A phenylalanine sits beside an arginine on one loop of this site, putting a greasy ring right next to a positive charge. The target is a DUF5050 domain-containing protein from Cytophagales, possibly just one domain of it, and the binder is a nanobody. Every structure and every effect on binding here comes from computer modelling, with nothing measured.

Target sequence: MKPNYLLRVLLIAAVLFASKATAQSLTYIRSVPVSKPEAISLDRLSNIYVTDAKNILYKFDPTGKAIQTFSPPATGHVANVEAWNMVKTLLFYDDRQQITLLDRFLTPITSARLSDFTNGIIRTATLAADDRIWLLNESDVTLSKVDIRYPDAVLKTELNQILTESAGDIRFMREYQNNLYMLDRNSGIYIFDNMGNYKKRLPLAGVNYIGFKDEELYYVKENQLIFLNLYNQQNRTINLPAGKNYSKALVGEKFYYFFTSSGFDIYSLH

Starting nanobody: QVQLVESGGGLVQAGGSLRLSCAASGSTISDADVGWYRQAPGKQRELVAAILGFGFIFYADSVKGRFTLSRDNAKNTVYLQMNSLKPEDTAVYYCNVFDDDDYWGQGTQVTVSS

This is the structural model for those sequences.
């Protein structure tokens, strides 16, 4: 095969695959600039939460209009935001080892130092449906659930026999519909029940964020938005718009939000 | 289509008590997140107290020990008992119910005089 013919065949196949993978057309709505978006979250009204390069938390409505910000006087690195609970929004500061809870208007409710609940370094944290907080302790390799109102009520799971695949790169967790999903960027998604019992792993590499909509888990990989049905394991895909490097997505009720290093783009699907 | 009717606001002297009620119609609130928010003049609306589904209750630090949130599922009503009221509690108080849709009452004024 001549080099040009093979390259042309690969390029034609890539274009045709992209065209056929989009069963519906994505319609561009607008772009929202955010410098180096890092932590993202979606609430149940499709408001978008995103931290910028200065660790300022922005809240946007579903159309991308800014509605609130949270910019505390002391700067810390926001490693995770969880806004699905319409009463509390969690911020986890990994450099300060601190949890801050905000109300839905981003007014502070409380802050807690993680040293009050455990020893060692917490890698990531998220809200549980039962008003507790999940903690991943990298120092002793445990998963725990704590109640900041009653700090001696701790559920703890040893992870040494579960996380055997790698040194791990776990920076994200989320509870959804009574399961905790722990994302290891190297080895995939570890699934636990709401009591901390290990259920299974979904092998997956190169994914930095997972989201949930209805009965589906979704993520961005290889310029596709991939949906996995949580109950029947069927996949579906949407090709992301060409010409940008999208790393993560949020799926709202009406719109799709695709993230780059300079902000996010809003699309509808028809 | 949930509709919320707040009542029980008014003028009260510092140290006094008021009981706010939020009666819901159009759907049951027993599984919903319900709560009270307040907005003072020139300030952003803020959480006062809320019940999550499954019955978990929390309070803002500024009201802990003074306010008590309760729900009567038979009457489809949420109550906020406010004791030891202070002038800084002066605000419009709003009832919120969230059950896949976001519902707000019209607000009831609470004024605490010194």
């Amino acid at each position: 095969m001549k080099p040009n013919y093979l390259l042309r065949v690969l390029l034609i196949a890539a274009v045709l695959f992209a065209s056929k993978a989009t069963a519906q057309s994505l319609t561009y709505i607008r772009s929202v600039p955010v410098s180096k978006p890092e932590a993202i979250s979606l609430d149940r009204l499709s408001n978008i939460y995103v931290t910028d390069a200065k660790n300022i938390l922005y809240k946007f409505d579903p159309t991308g209009k800014a509605i609130q910000t949270f910019s505390p006087p002391a700067t810390g690195h926001v490693a995770n935001v969880e806004a699905w609970n319409m009463v509390k929004t969690l911020l986890f500061y990994d450099d300060r080892q601190q949890i801050t809870l905000l109300d839905r208007f981003l007014t502070p409710i409380t802050s807690a130092r993680l040293s009050d609940f455990t020893n060692g370094i917490i890698r990531t944290a998220t809200l549980a449906a039962d008003d507790r907080i999940w903690l991943l302790n990298e120092s002793d390799v445990t998963l725990s659930k704590v109640d900041i109102r009653y700090p001696d009520a701790v559920l703890k799971t040893e992870l040494n026999q579960i996380l055997t695949e790698s040194a791990g790169d776990i920076r994200f967790m989320r509870e959804y519909q009574n399961n905790l999903y722990m994302l290891d960027r190297n080895s995939g998604i570890y699934i636990f029940d709401n009591m901390g019992n290990y259920k299974k792993r979904l092998p997956l590499a190169g994914v930095n964020y997972i989201g949930f909509k209805d009965e589906e888990l979704y993520y961005v990989k290889e310029n596709q938005l991939i949906f996995l049905n949580l109950y029947n394991q069927q996949n579906r895909t949407i090709n992301l718009p060409a010409g940008k490097n999208y790393s993560k997505a949020l799926v709202g009720e009406k719109f799709y939000y695709f993230f780059t290093s300079s902000g996010f783009d809003i699309y509808s699907l028809h | 289509q949930v509709q919320l009717v707040e009542s029980g606001g008014g003028l009260v002297q510092a140290g006094g008590s008021l009981r706010l009620s939020c009666a819901a119609s159009g759907s049951t609130i027993s599984d919903a997140d319900v709560g009270w928010y307040r907005q003072a003049p020139g300030k952003q609306r803020e959480l006062v107290a809320a019940i999550l589904g499954f019955g978990f209750i929390f309070y803002a630090d500024s009201v802990k020990g003074r306010f008590t949130l309760s729900r009567d599922n038979a009457k489809n009503t949420v109550y906020l008992q406010m004791n030891s009221l202070k002038p800084e509690d002066t605000a419009v108080y709003y009832c919120n119910v969230f059950d896949d849709d976001d519902y707000w009452g019209q607000g009831t004024q609470v004024t605490v005089s010194s």

Numbering runs sequentially along each chain, without an antibody scheme, and all mutations are in the nanobody. In the starting model, its framework covers that loop pair, the target's Arg104 and Phe105, while its CDR loops reach the surrounding surface. Each variant is built on the running best and compared with it.

What happens with Phe56 to Asn in CDR2, plus Phe98 to Trp in CDR3? The pair is expected to reduce affinity sharply. Phe56 starts against the target's Asp131, and Phe98 against its Arg44, Leu45 and Met86. The variant has no reliable pose, so its contacts are unknown and either mutation could be responsible.

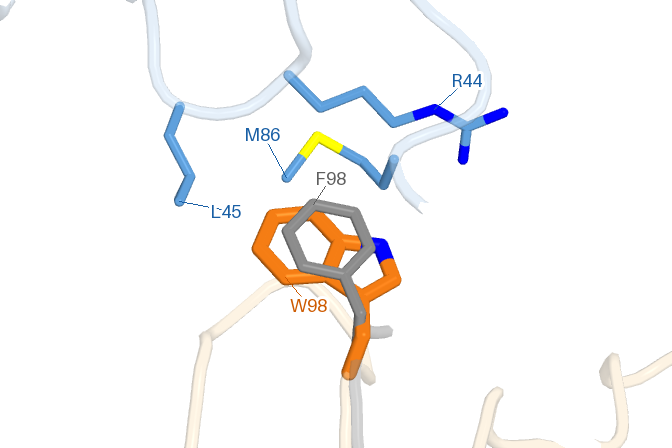
Phe98 to Trp near the target's Arg44, Leu45 and Met86, with the old side chain gray, the new one orange and target residues blue. Dashes in these pictures mark polar contacts in a single prediction; the text counts only contacts that most of the models share.

What if Phe56 to Asn is paired with Asp102 to Trp in CDR3? This is also a large predicted loss. Asp102 touches the target's Leu45 and forms a salt bridge with its Arg104, which uncharged tryptophan cannot do. The model finds no convincing placement, and the two mutations' effects cannot be separated.

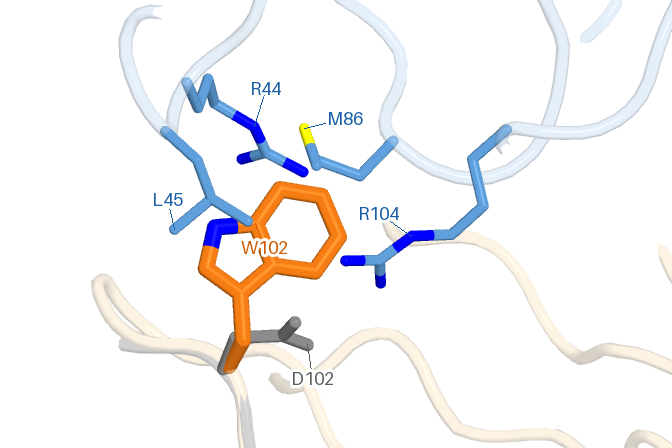
Asp102 to Trp, overlaid on the earlier pose, near the target's Leu45 and Arg104.

How does Phe56 to Asn fare alone? It comes out far behind in the prediction, again without a dependable pose. At this stage, the nanobody may rely on the ring lying against the target's Asp131. This mutation could account for both earlier losses, so they say little about either tryptophan.

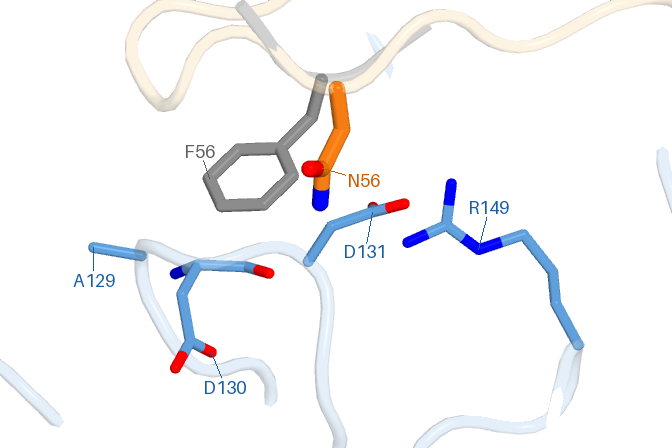
Phe56 to Asn, overlaid on the earlier pose, near the target's Asp130, Asp131 and Arg149.

What about Phe54 to Leu, also in CDR2? The result is a large predicted gain, and this variant becomes the running best. Neither side chain keeps a steady hold on the target, so contacts do not explain it. An effect on the loop's shape is one possibility.

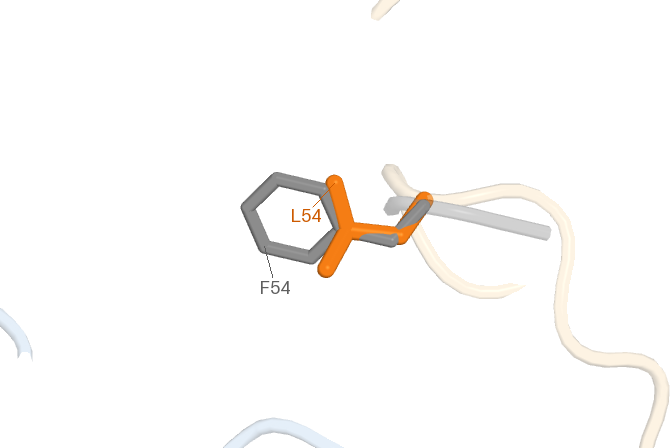
Phe54 to Leu, with no target residue close enough to draw.

How do Phe58 to Trp in CDR2 and Asp102 to Trp work together? Predicted affinity falls steeply. Phe58 rests on the target's Lys88 and Ile109, where a bigger ring might be crowded, and the salt bridge from Asp102 is again given up. With the pose uncertain, both explanations remain guesses.

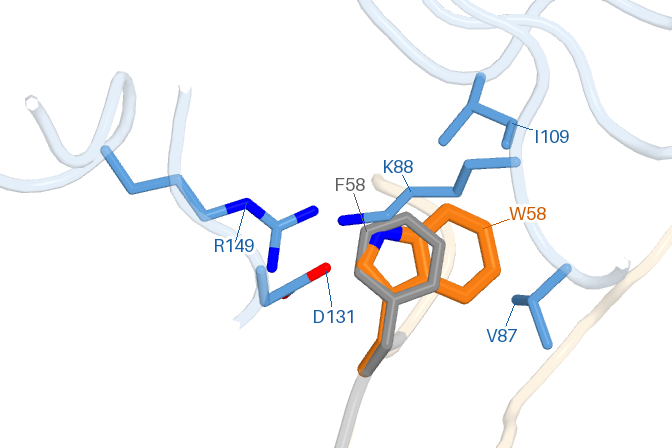
Phe58 to Trp, overlaid on the earlier pose, near the target's Val87, Lys88 and Ile109.

And Leu52 to Ile with Phe58 to Ala, both in CDR2? They are expected to enhance affinity, and both join the running best. Isoleucine keeps leucine's hydrophobic contact with the target's Val87. Alanine only grazes the target's Val87 and Lys88, while the nanobody's Asn96 gains a hydrogen bond to the target's Arg104. Removing bulk may let the nanobody settle differently, though neither mutation can claim the credit alone.

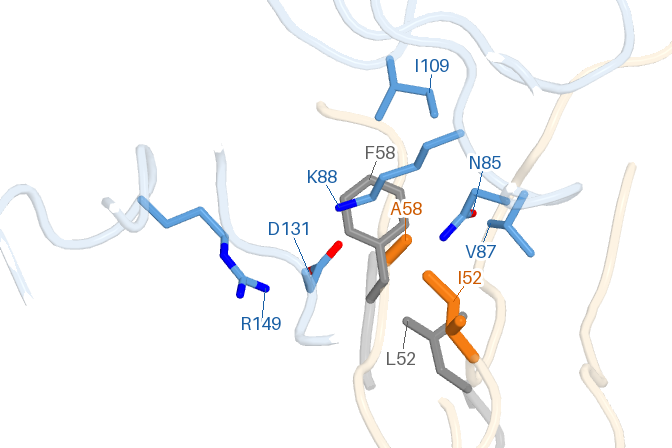
Leu52 to Ile and Phe58 to Ala near the target's Val87, Lys88 and Ile109.

What comes of Ile57 to Glu in CDR2, with Asp102 to Gln? The variant falls far behind in the prediction, with no trustworthy pose. Ile57 hydrogen-bonds to the target's Arg149 through the backbone, a bond glutamate could in principle keep. Glutamine lacks the charge that pairs with the target's Arg104, making it a plausible but unproven culprit.

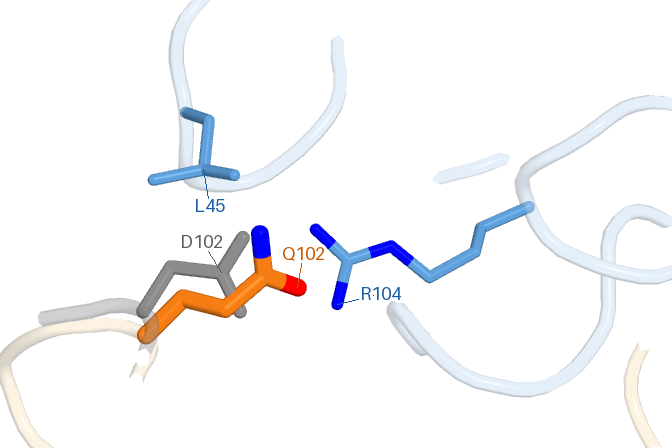
Asp102 to Gln, overlaid on the earlier pose, beside the target's Leu45 and Arg104.

Where do Phe56 to Tyr and Asp102 to Ser lead? They bring a large predicted loss, and the model cannot place the nanobody with confidence. Phe56 lies against the target's Asp130 and Asp131 in the running best, and tyrosine adds just a hydroxyl to that ring. Serine makes a bigger chemical change, removing the charge opposite the target's Arg104.

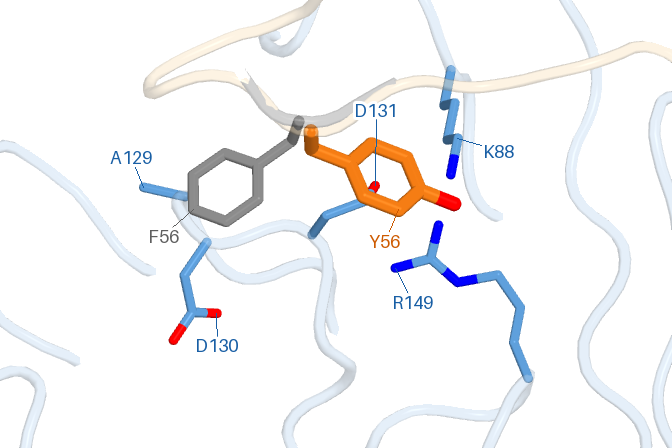
Phe56 to Tyr, overlaid on the earlier pose, near the target's Asp130, Asp131 and Arg149.

What if Ile52 to Leu, a reversion, accompanies Phe56 to Pro? This combination is expected to reduce affinity. Leu52 keeps the contact with the target's Val87 and also reaches its Asp131, while Pro56 retains Asp131 but lets go of Asp130. That lost contact or proline's constrained backbone may be the cost, although the reversion could contribute.

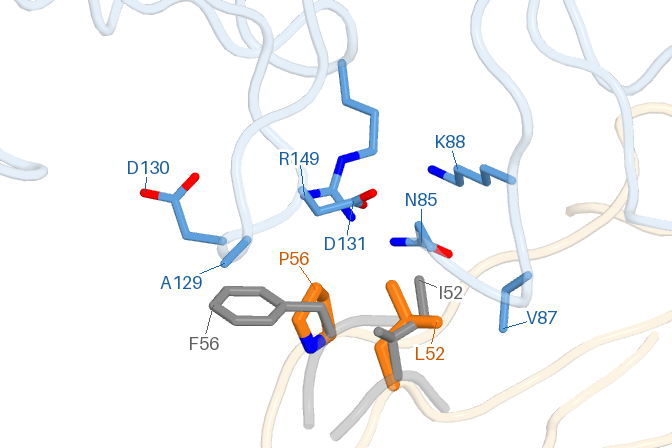
Ile52 to Leu and Phe56 to Pro near the target's Val87, Asp130 and Asp131.

How about Asn96 to Asp and Phe98 to Met, both in CDR3? The prediction puts them far behind, with no settled pose. Aspartate might seem a natural replacement for the asparagine bonded to the target's Arg104, but Asp102 already offers a negative charge there. Flexible methionine may also fill the patch at the target's Arg44, Leu45 and Met86 less well than a flat ring.

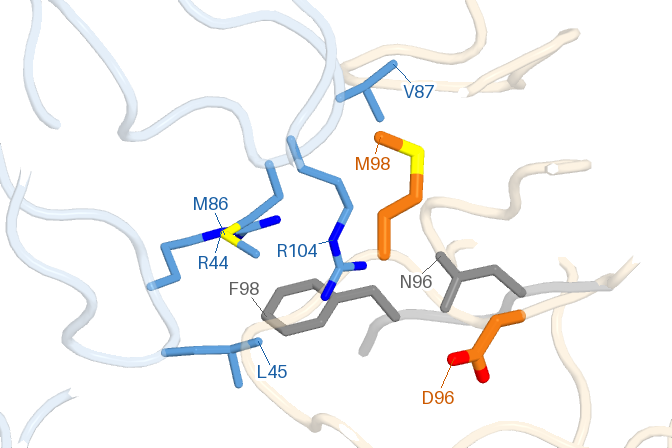
Asn96 to Asp and Phe98 to Met, overlaid on the earlier pose, near the target's Arg44, Leu45, Met86 and Arg104.

What do Phe56 to Trp and Ile57 to Arg do? They give a predicted loss. Tryptophan still lies on the target's Asp130 and Asp131, and the backbone hydrogen bond to its Arg149 survives. The contacts offer no explanation, though a new positive charge near that arginine could be unwelcome.

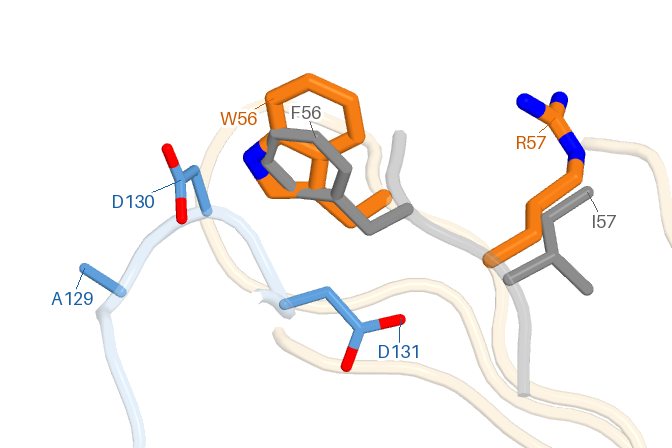
Phe56 to Trp and Ile57 to Arg near the target's Ala129, Asp130 and Asp131.

What does Phe56 to Tyr do by itself? Predicted affinity is essentially unchanged, and the running best keeps phenylalanine. Both rings meet the target's Asp130 and Asp131. This points to Asp102 to Ser as the likely source of the loss when the two were combined.

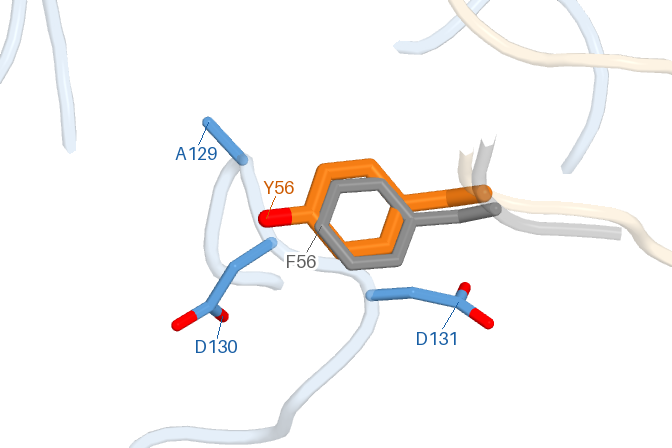
Phe56 to Tyr beside the target's Ala129, Asp130 and Asp131.

How do Ala58 to His and Tyr59 to Met play out in CDR2? They are expected to reduce affinity greatly. Histidine presses against the target's Lys88, which alanine only brushes, and methionine loses tyrosine's faint contact with the target's Ile109. Bulk at position 58 may be costly, or Tyr59 may help support the loop.

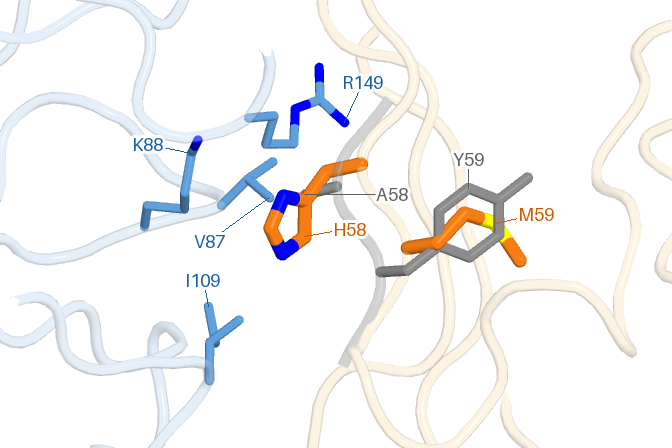
Ala58 to His and Tyr59 to Met near the target's Val87, Lys88 and Ile109.

What happens when Leu54 to Met is combined with Phe56 to Asn? The pair comes out ahead in the prediction and becomes the running best. Met54, like leucine, makes no lasting target contact. Asn56 touches the target's Asp131 and hydrogen-bonds to the backbone of its Asp130, while a hydrogen bond from the nanobody's Gln44 to the target's Thr107 disappears. Asparagine fared badly in the starting design, so its effect seems to depend on its neighbours: positions 52, 54 and 58 all differ now.

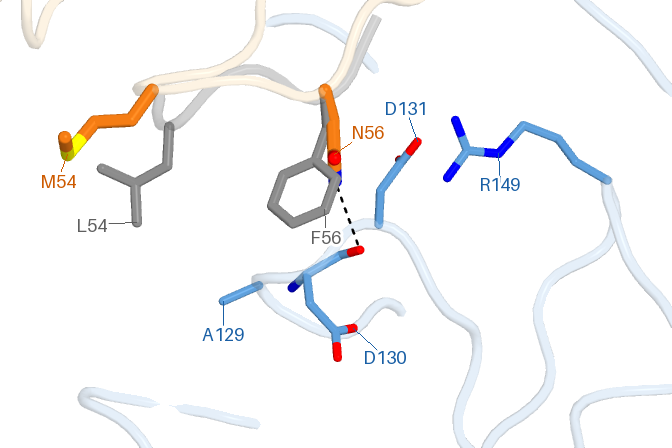
Leu54 to Met and Phe56 to Asn near the target's Asp130, Asp131 and Arg149.

That variant is the best overall, with a confidently modelled interface and a large predicted gain over the start. It carries Leu52 to Ile, Phe54 to Met, Phe56 to Asn and Phe58 to Ala, all in CDR2.

Final nanobody: QVQLVESGGGLVQAGGSLRLSCAASGSTISDADVGWYRQAPGKQRELVAAIIGMGNIAYADSVKGRFTLSRDNAKNTVYLQMNSLKPEDTAVYYCNVFDDDDYWGQGTQVTVSS

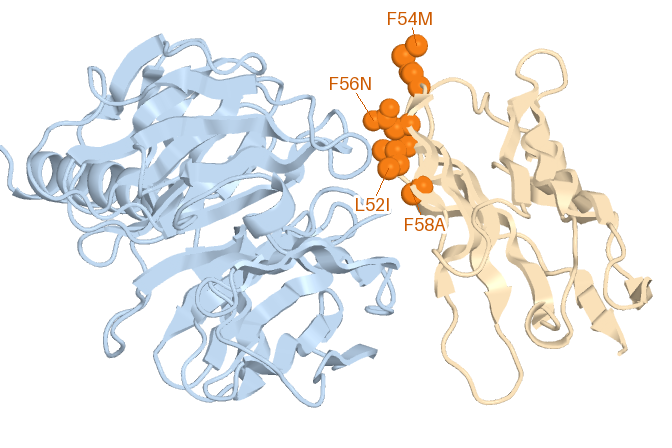
The final complex, with the target pale blue, the nanobody pale orange and side chains that differ from the start as orange spheres.

The predictions favor keeping acids opposite the target's arginines: Asp102 at Arg104 and, though never varied, Asp33 at Arg44. Every variant replacing Asp102 or Phe98 falls far behind, always alongside another mutation, so the safer choice is to keep both, with Phe98's ring on the target's Arg44, Leu45 and Met86. The unchanged framework supplies much of the remaining interface. Its Tyr37, Gln44, Arg45 and Trp104 surround the target's Phe105, and its Leu47 meets the target's Val87, Asp103 and Ile109.

In CDR2, the predictions favor a branched hydrophobic residue at 52 against the target's Val87, leucine or methionine at 54, and a small side chain at 58. Position 56 suits phenylalanine or tyrosine against the target's Asp130 and Asp131, or asparagine once the surrounding loop has changed. On the weaker evidence of paired mutations, they argue against proline or tryptophan at 56, a charge at 57, and tryptophan or histidine at 58.